A minibinder for a tail fiber assembly protein, one mutation at a time

The surface this binder covers, on a tail fiber assembly protein from Enterobacteriaceae, is built largely from loops and helices. It presents tryptophan, leucine and valine side chains alongside polar and charged groups. The binder is a helical protein of 92 residues that meets it mainly through helices 1 and 3.

Target sequence: MVNIKNFTPGNPKTPEQLELANKHRVLFLFSEDGQEWYEAQKQFAADTIKFSYDSDGVIRSISRDVSALWPVNMSVAEVADTTANREWISAAAGGLMVRTL

Starting binder: NLTRKEVFQRGIAGELTLEQAREEIERLKEQYKDSDDPGDKRAKKQLEQIYNYFVEMWEGSTDEELRERLKDFKSESEIDAQIAARRAAQNQ

Structure prediction before any mutation:
């Protein structure tokens, strides 16, 4: 299961990213190991539950569609889409920050 | 008129209310109209993702965190009103 650590805002680095920033005004996030968020999304399975969590381990966003997340100063992980996992994630988030489920 | 970067930077610093962030995000989305360009579609979706991020932070913050986010923009009585409004919405 994928777990990518600590996305933060960053500047475009490749020619493709520069064009997206300059022409289309796209912003970028990069993980602590240097992965760009849009490209990193491809690692996640389609049928899992994705969630972002902060440096204290608090779950802040949950979605089955990883492209719905914008993980500023957060890590992103996935778990199997089971009833047990849905229940503990919803409980861990406190029921306040649910985008889709 | 704030740029996308300014909206994002001020939003993560707690300098915009959710209403202000929504207004700025909707204005910025209008710049793309109904473009079919893949880069424009990605940029427009990103604005929606950024707004959803602000909703999640606003809805997921404690009353204490919400007060800290608003202290530079609003009086204590305005902050009290926003905390009360959030509590009322959560009790539905």
């Amino acid at each position: 299961m994928v777990n990518i650590k600590n996305f933060t805002p960053g500047n475009p680095k490749t020619p493709e990213q520069l064009e997206l920033a300059n022409k289309h005004r796209v912003l970028f996030l990069f993980s602590e190991d240097g992965q760009e968020w849009y490209e990193a999304q491809k690692q996640f399975a389609a049928d899992t539950i994705k969630f972002s969590y902060d440096s204290d381990g608090v779950i802040r966003s949950i979605s089955r569609d990883v492209s719905a997340l914008w993980p500023v100063n957060m890590s992103v992980a996935e778990v199997a889409d089971t009833t047990a996992n849905r229940e503990w994630i919803s409980a861990a988030a406190g029921g306040l920050m649910v985008r889709t489920l | 008129n704030l740029t996308r970067k300014e909206v994002f930077q001020r939003g993560i610093a707690g300098e915009l209310t959710l209403e202000q962030a929504r207004e700025e995000i909707e204005r910025l989305k209008e710049q793309y109209k109904d473009s079919d360009d893949p880069g424009d579609k990605r940029a427009k979706k990103q604005l929606e993702q950024i707004y959803n991020y602000f909703v999640e932070m606003w809805e997921g913050s404690t009353d204490e965190e919400l007060r800290e986010r608003l202290k530079d923009f609003k009086s204590e009585s305005e902050i009290d009103a926003q905390i009360a409004a959030r509590r009322a919405a959560q009790n539905q």

All structures and outcomes here come from computation, not experiment. Each mutant is made from the template, the best binder so far, and a mutation carries forward only where stated.

1. How does Tyr32Leu change affinity for the target? Result: Predicted affinity is about the same. In binder helix 2, Tyr32 hydrogen bonds to the backbone of target His24, whereas leucine makes no lasting contact. Binder Lys5 gains contact with target Leu27 as binder Arg4 stops packing against target Arg25. The tyrosine's bond seems dispensable.

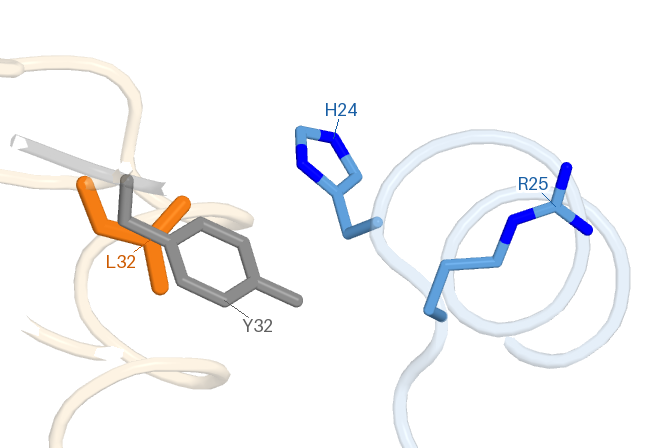
Tyr32Leu near target His24 and Arg25, with the old side chain gray, the new one orange and target residues blue. These views use one predicted model apiece and draw its polar contacts as dashes; the text goes by what most predictions agree on, which may be fewer bonds.

2. After Asp40Asn, how well does this binder bind? Result: About as well as before, by prediction. Asp40, in binder helix 3, hydrogen bonds to target His24 through both backbone and side chain. Asparagine keeps the side-chain bond, suggesting that the negative charge is unnecessary.

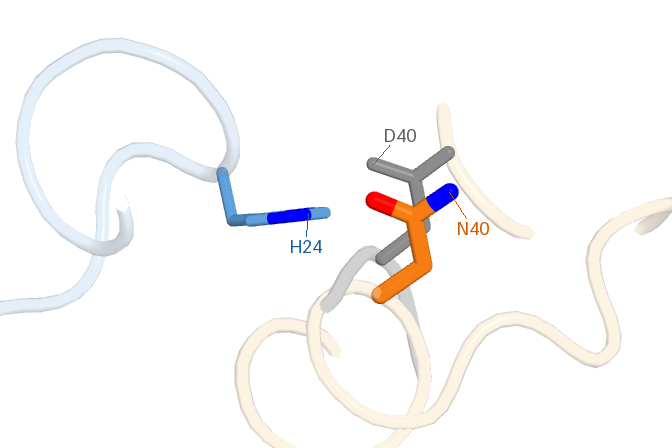
Asp40Asn beside target His24.

3. Would the Ala43Leu mutant bind better or worse than the template? Result: It is predicted to bind far worse. Ala43, in binder helix 3, rests against target His24, and the mutant cannot be placed reliably on the target. Leucine may be too bulky for a space that suits a methyl group.

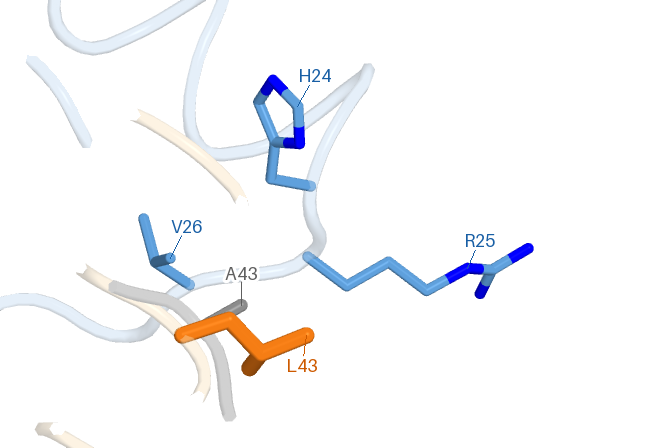
Ala43Leu with target His24, Arg25 and Val26.

4. Is the Met57Leu mutant worse at binding than the template? Result: No, it is predicted to be roughly equivalent. Neither side chain makes steady contact with the target from this helix 3 position, which fits the lack of effect.

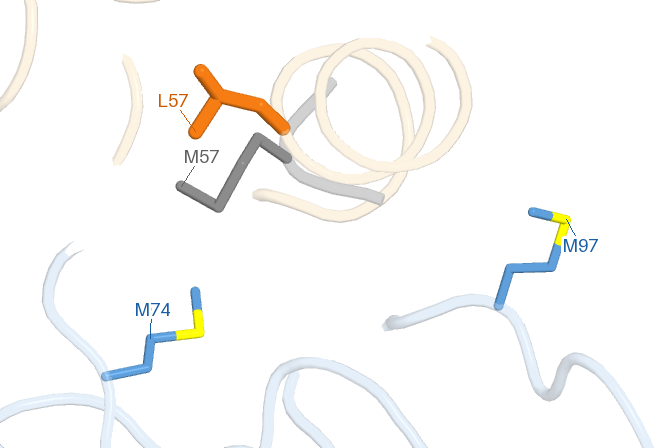
Met57Leu with target Met74 and Met97.

5. How does Arg42Asn alter recognition of the target? Result: Predicted recognition worsens sharply. From binder helix 3, Arg42 lies against target Val26 and Tyr38 and forms a salt bridge with target Glu36. The mutant has no dependable bound arrangement, perhaps because short, polar asparagine is a poor partner for the nonpolar part of this patch.

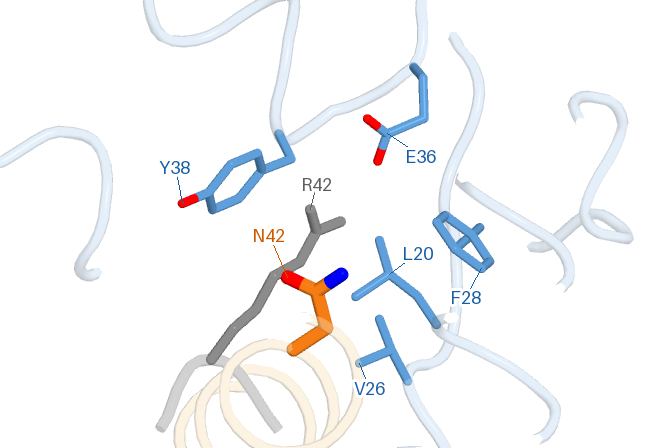
Arg42Asn, laid onto the template's pose, with target Val26, Glu36 and Tyr38.

6. Does Arg42Ile make this a weaker binder? Result: Not weaker, just about equivalent in the prediction. Isoleucine gives up the salt bridge and only grazes target Leu20 and Val26, but binder Gln46 and Gln49 gain hydrogen bonds to target Tyr38. These may compensate, and the bridge itself appears replaceable.

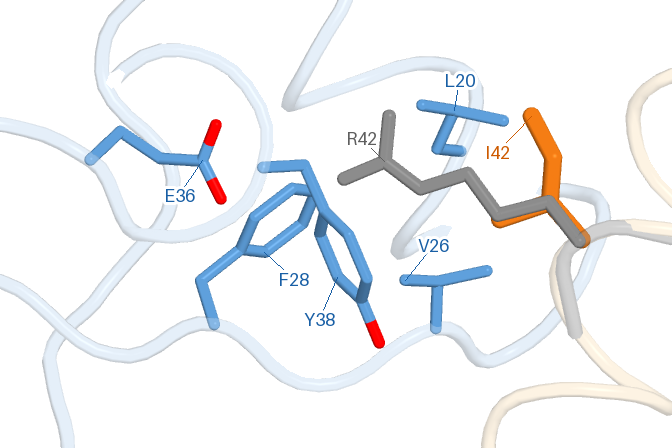
Arg42Ile with target Leu20, Val26, Glu36 and Tyr38.

7. What does Lys45Pro do to affinity? Result: It greatly lowers predicted affinity. Binder Lys45 forms a salt bridge with target Asp65 and both touches and hydrogen bonds to target Ser67. With proline, no convincing complex emerges. Proline cannot supply those bonds and, lacking a backbone amide hydrogen, may also distort helix 3.

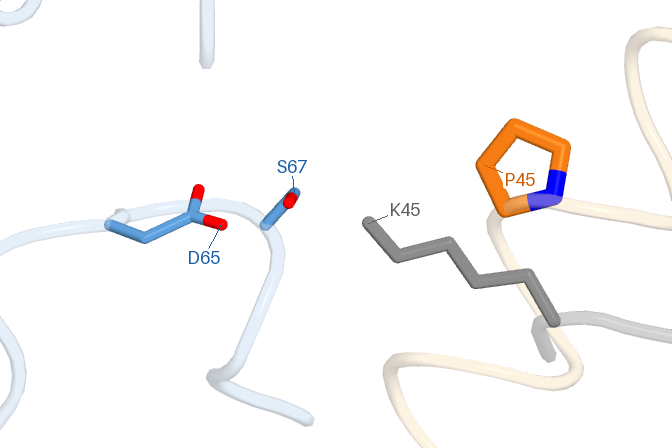
Lys45Pro with target Asp65 and Ser67.

8. With Arg4Met in place, how well does the binder bind? Result: Far better than before, by prediction. Arg4, in binder helix 1, touches target Arg25 and Leu27 and hydrogen bonds to the former's backbone. Methionine keeps only the Leu27 contact, while binder Lys5 and Asn52 gain packing against target Leu27 and Val98, respectively. A neutral, greasy chain plausibly suits the leucine and avoids putting two positive charges together. This mutant becomes the template.

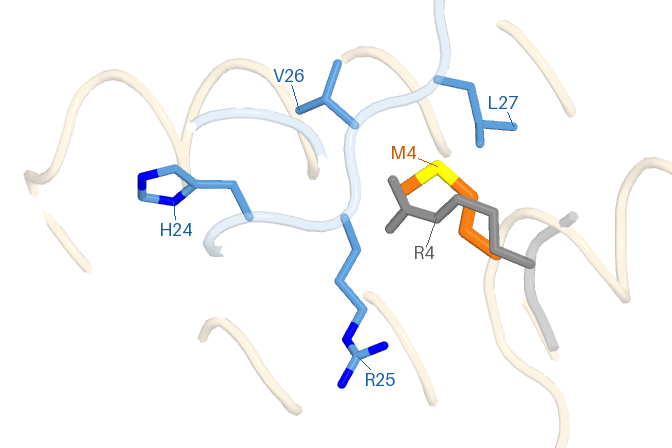
Arg4Met with target Arg25 and Leu27.

9. Would Tyr53Ala bind better or worse than the template? Result: It is expected to bind worse. Tyr53, in binder helix 3, covers target Trp70 and Val72, but alanine reaches only the tryptophan. Among other shifts, binder Lys45 loses its salt bridge to target Asp65 and binder Asn52 leaves target Val98, so the cost may extend beyond local packing.

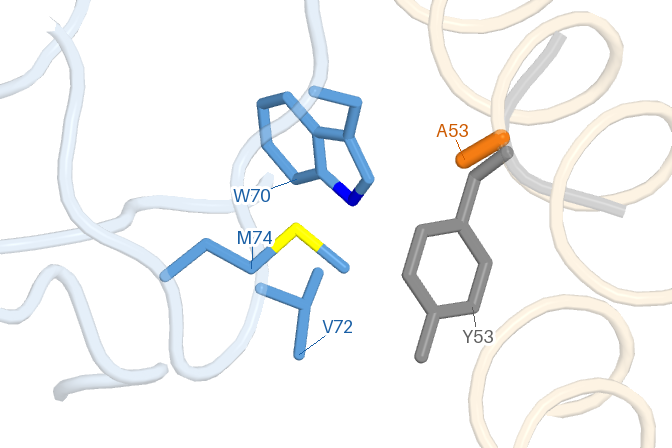
Tyr53Ala with target Trp70, Val72 and Met74.

10. Is Tyr53Phe worse at binding than the template? Result: Yes, its predicted binding is worse. Phenylalanine still covers target Trp70 and Val72, yet the same binder Lys45 and Asn52 contacts disappear, as does a salt bridge from binder Glu56 to target Arg60. The ring alone seems insufficient, and tyrosine's hydroxyl may help seat the helix.

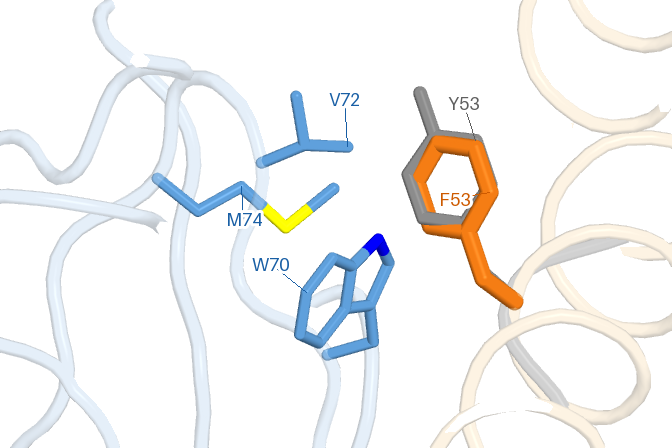
Tyr53Phe with target Trp70, Val72 and Met74.

11. How does Gly39Val affect recognition? Result: Modelled recognition becomes much worse. Gly39, in binder helix 3, just brushes target Leu20, His24 and Val26. Valine packs against the first two, but binder Asp40, Gln49 and Asn52 each lose an interaction, with target His24, Ser67 and Ala68 respectively. The added bulk may push the helix out of position.

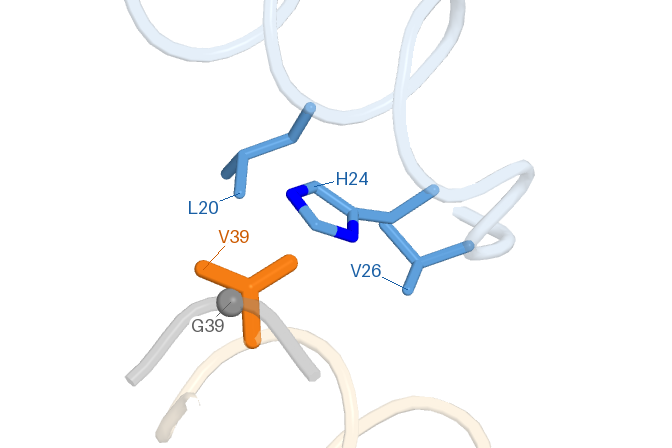
Gly39Val with target Leu20, His24 and Val26.

12. Might Glu56Gln make this a weaker binder? Result: Yes, it is predicted to be weaker. Glutamine cannot keep the salt bridge from binder helix 3 to target Arg60, although it still touches that residue and adds target Ser61 and Met74. Other contacts also rearrange, but the likely lesson is that extra packing does not replace the charge pair.

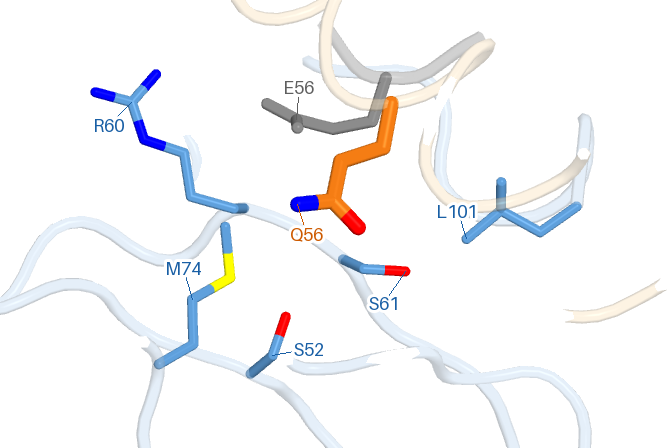
Glu56Gln with target Arg60, Ser61 and Met74.

13. How does Ile12Arg change affinity? Result: It raises predicted affinity greatly. Ile12, in binder helix 1, has no lasting contact with the target, while arginine reaches target Pro9 and Val72. No salt bridge appears, so the benefit may come from laying a long side chain across these nonpolar residues. Ile12Arg joins Arg4Met in the template.

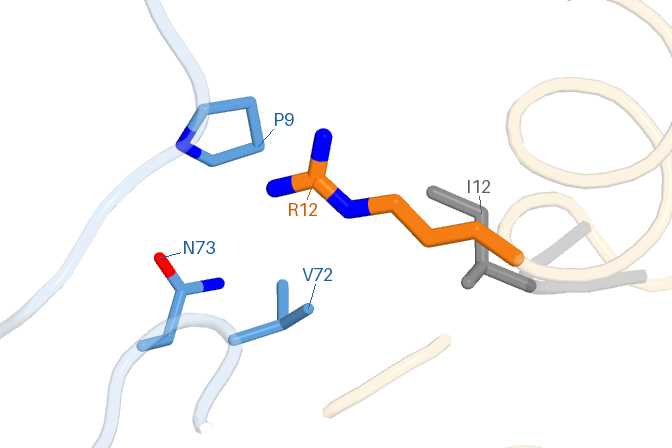
Ile12Arg with target Pro9, Val72 and Asn73.

14. After Gln49Ile, how well does the binder bind? Result: Much less well, by prediction. Gln49, in binder helix 3, hydrogen bonds to the backbone of target Ser67 and lies against target Ser67, Leu69 and Trp70. Isoleucine retains only the tryptophan contact, and binder Asn52 loses its bond to target Ala68. This spot probably needs a polar partner for the target's backbone.

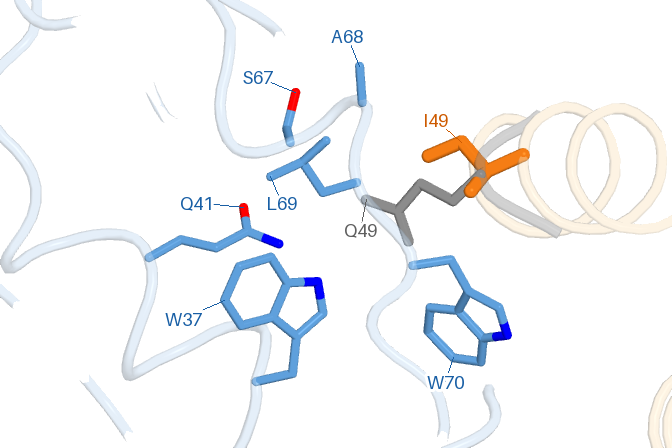
Gln49Ile with target Ser67, Ala68, Leu69 and Trp70.

15. Would Arg12Lys bind better or worse than the template? Result: Its computed binding is far worse. Lysine keeps the positive charge but loses target Pro9 and scarcely reaches target Val72. Charge alone is apparently not enough, and arginine's broad, flat tip may provide the packing.

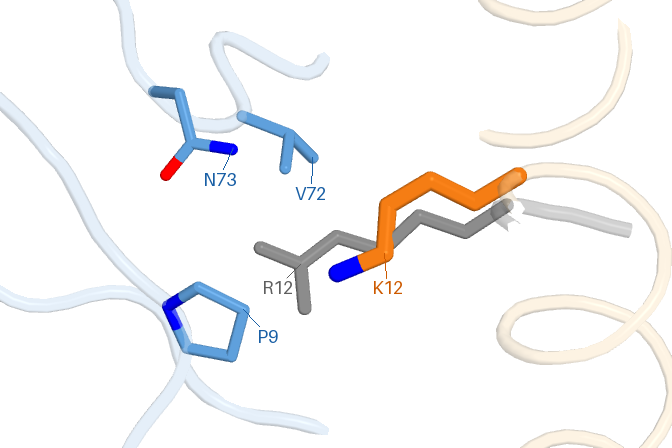
Arg12Lys with target Pro9, Val72 and Asn73.

16. Is Gln82Val worse at binding than the template? Result: No, it is predicted to be better. Neither residue at this site in binder helix 5 makes steady contact with the target, so the contacts do not explain the gain. The mutation is added to the template.

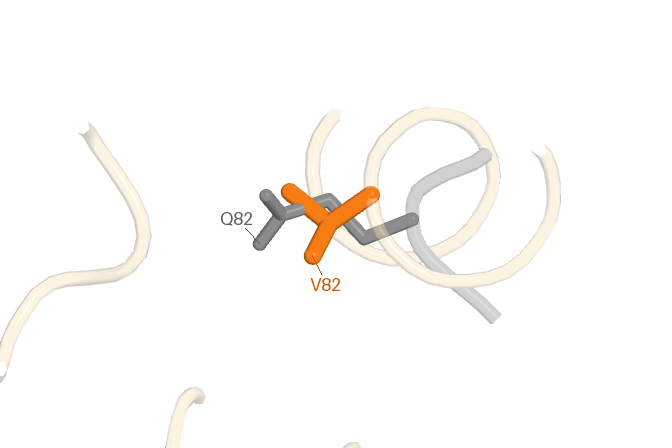
Gln82Val, with no target residue near enough to draw.

17. How does Asp40Arg alter recognition? Result: Predicted recognition is essentially unchanged. Arginine trades aspartate's hydrogen bonds to target His24 for packing, and binder Asp37 picks up a hydrogen bond to that histidine. Binder position 40 thus seems to accept negative, neutral and positive side chains.

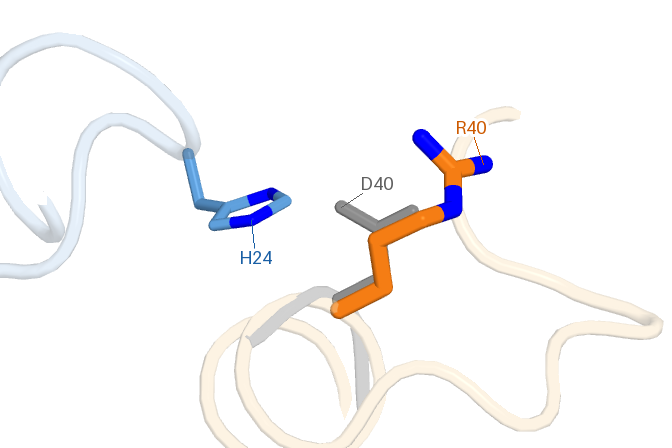
Asp40Arg beside target His24.

18. Does Arg12Met weaken the binder? Result: Yes, predicted binding is much weaker. Like lysine, methionine loses target Pro9 and only skims target Val72. A flexible nonpolar chain is no substitute either, which again points to arginine's reach and shape.

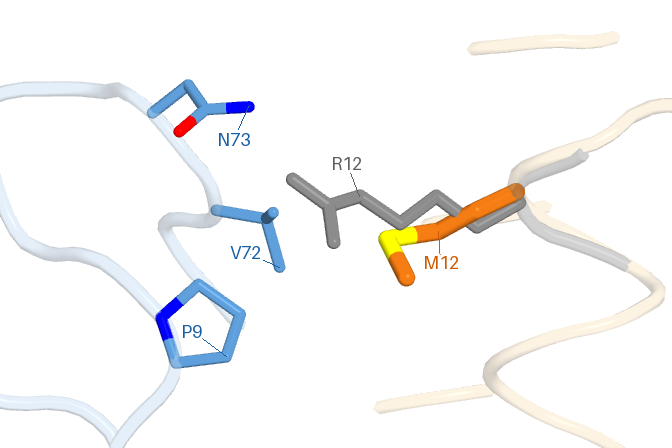
Arg12Met with target Pro9, Val72 and Asn73.

19. What does Gln49Asn do to affinity? Result: It leaves predicted affinity about the same. The shorter amide shifts its packing to target Ala68 but keeps the hydrogen bond to the backbone of target Ser67. Binder Asn52 loses its bond to target Ala68, just as with Gln49Ile, so the Ser67 bond looks like the more important one.

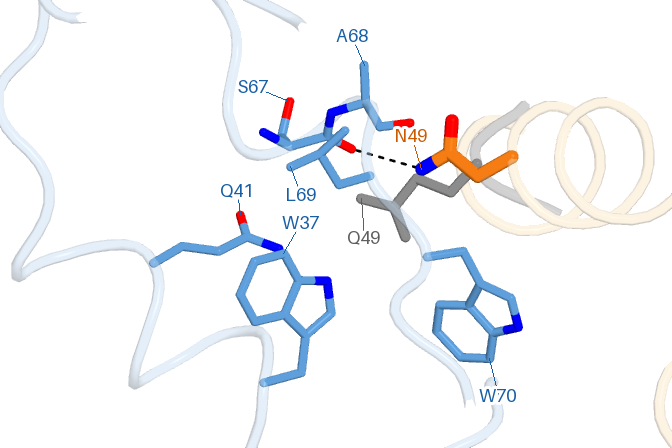
Gln49Asn with target Ser67, Ala68, Leu69 and Trp70.

The best design is Arg4Met/Ile12Arg/Gln82Val, which has a confidently modelled interface and is predicted to bind far better than the starting binder.

Final sequence: NLTMKEVFQRGRAGELTLEQAREEIERLKEQYKDSDDPGDKRAKKQLEQIYNYFVEMWEGSTDEELRERLKDFKSESEIDAVIAARRAAQNQ

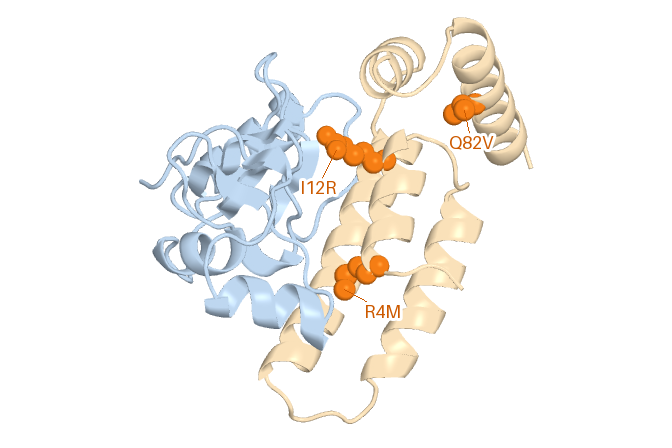
The final complex, with the target pale blue, the binder pale orange and the Arg4Met/Ile12Arg/Gln82Val side chains as orange spheres.

So what does this target want from a binder? On binder helix 1, the predictions favor methionine at position 4 against target Leu27, and arginine at 12 across target Pro9 and Val72. On helix 3, they favor an amide at 49 for the backbone of target Ser67, tyrosine at 53 over target Trp70 and Val72, and a negative charge at 56 opposite target Arg60. Binder Phe8, Gln46 and Ile50 also cover the nonpolar surface, though no mutant tests them. Valine is favored at binder position 82 for reasons that remain unclear.

The predictions argue against bulk at binder positions 39 and 43, proline in place of the salt-bridging Lys45, isoleucine at 49, and asparagine at 42, where either arginine or isoleucine serves. Binder positions 32, 40 and 57 tolerate the replacements tried, while at 12, 53 and 56 even a close chemical relative lowers predicted binding.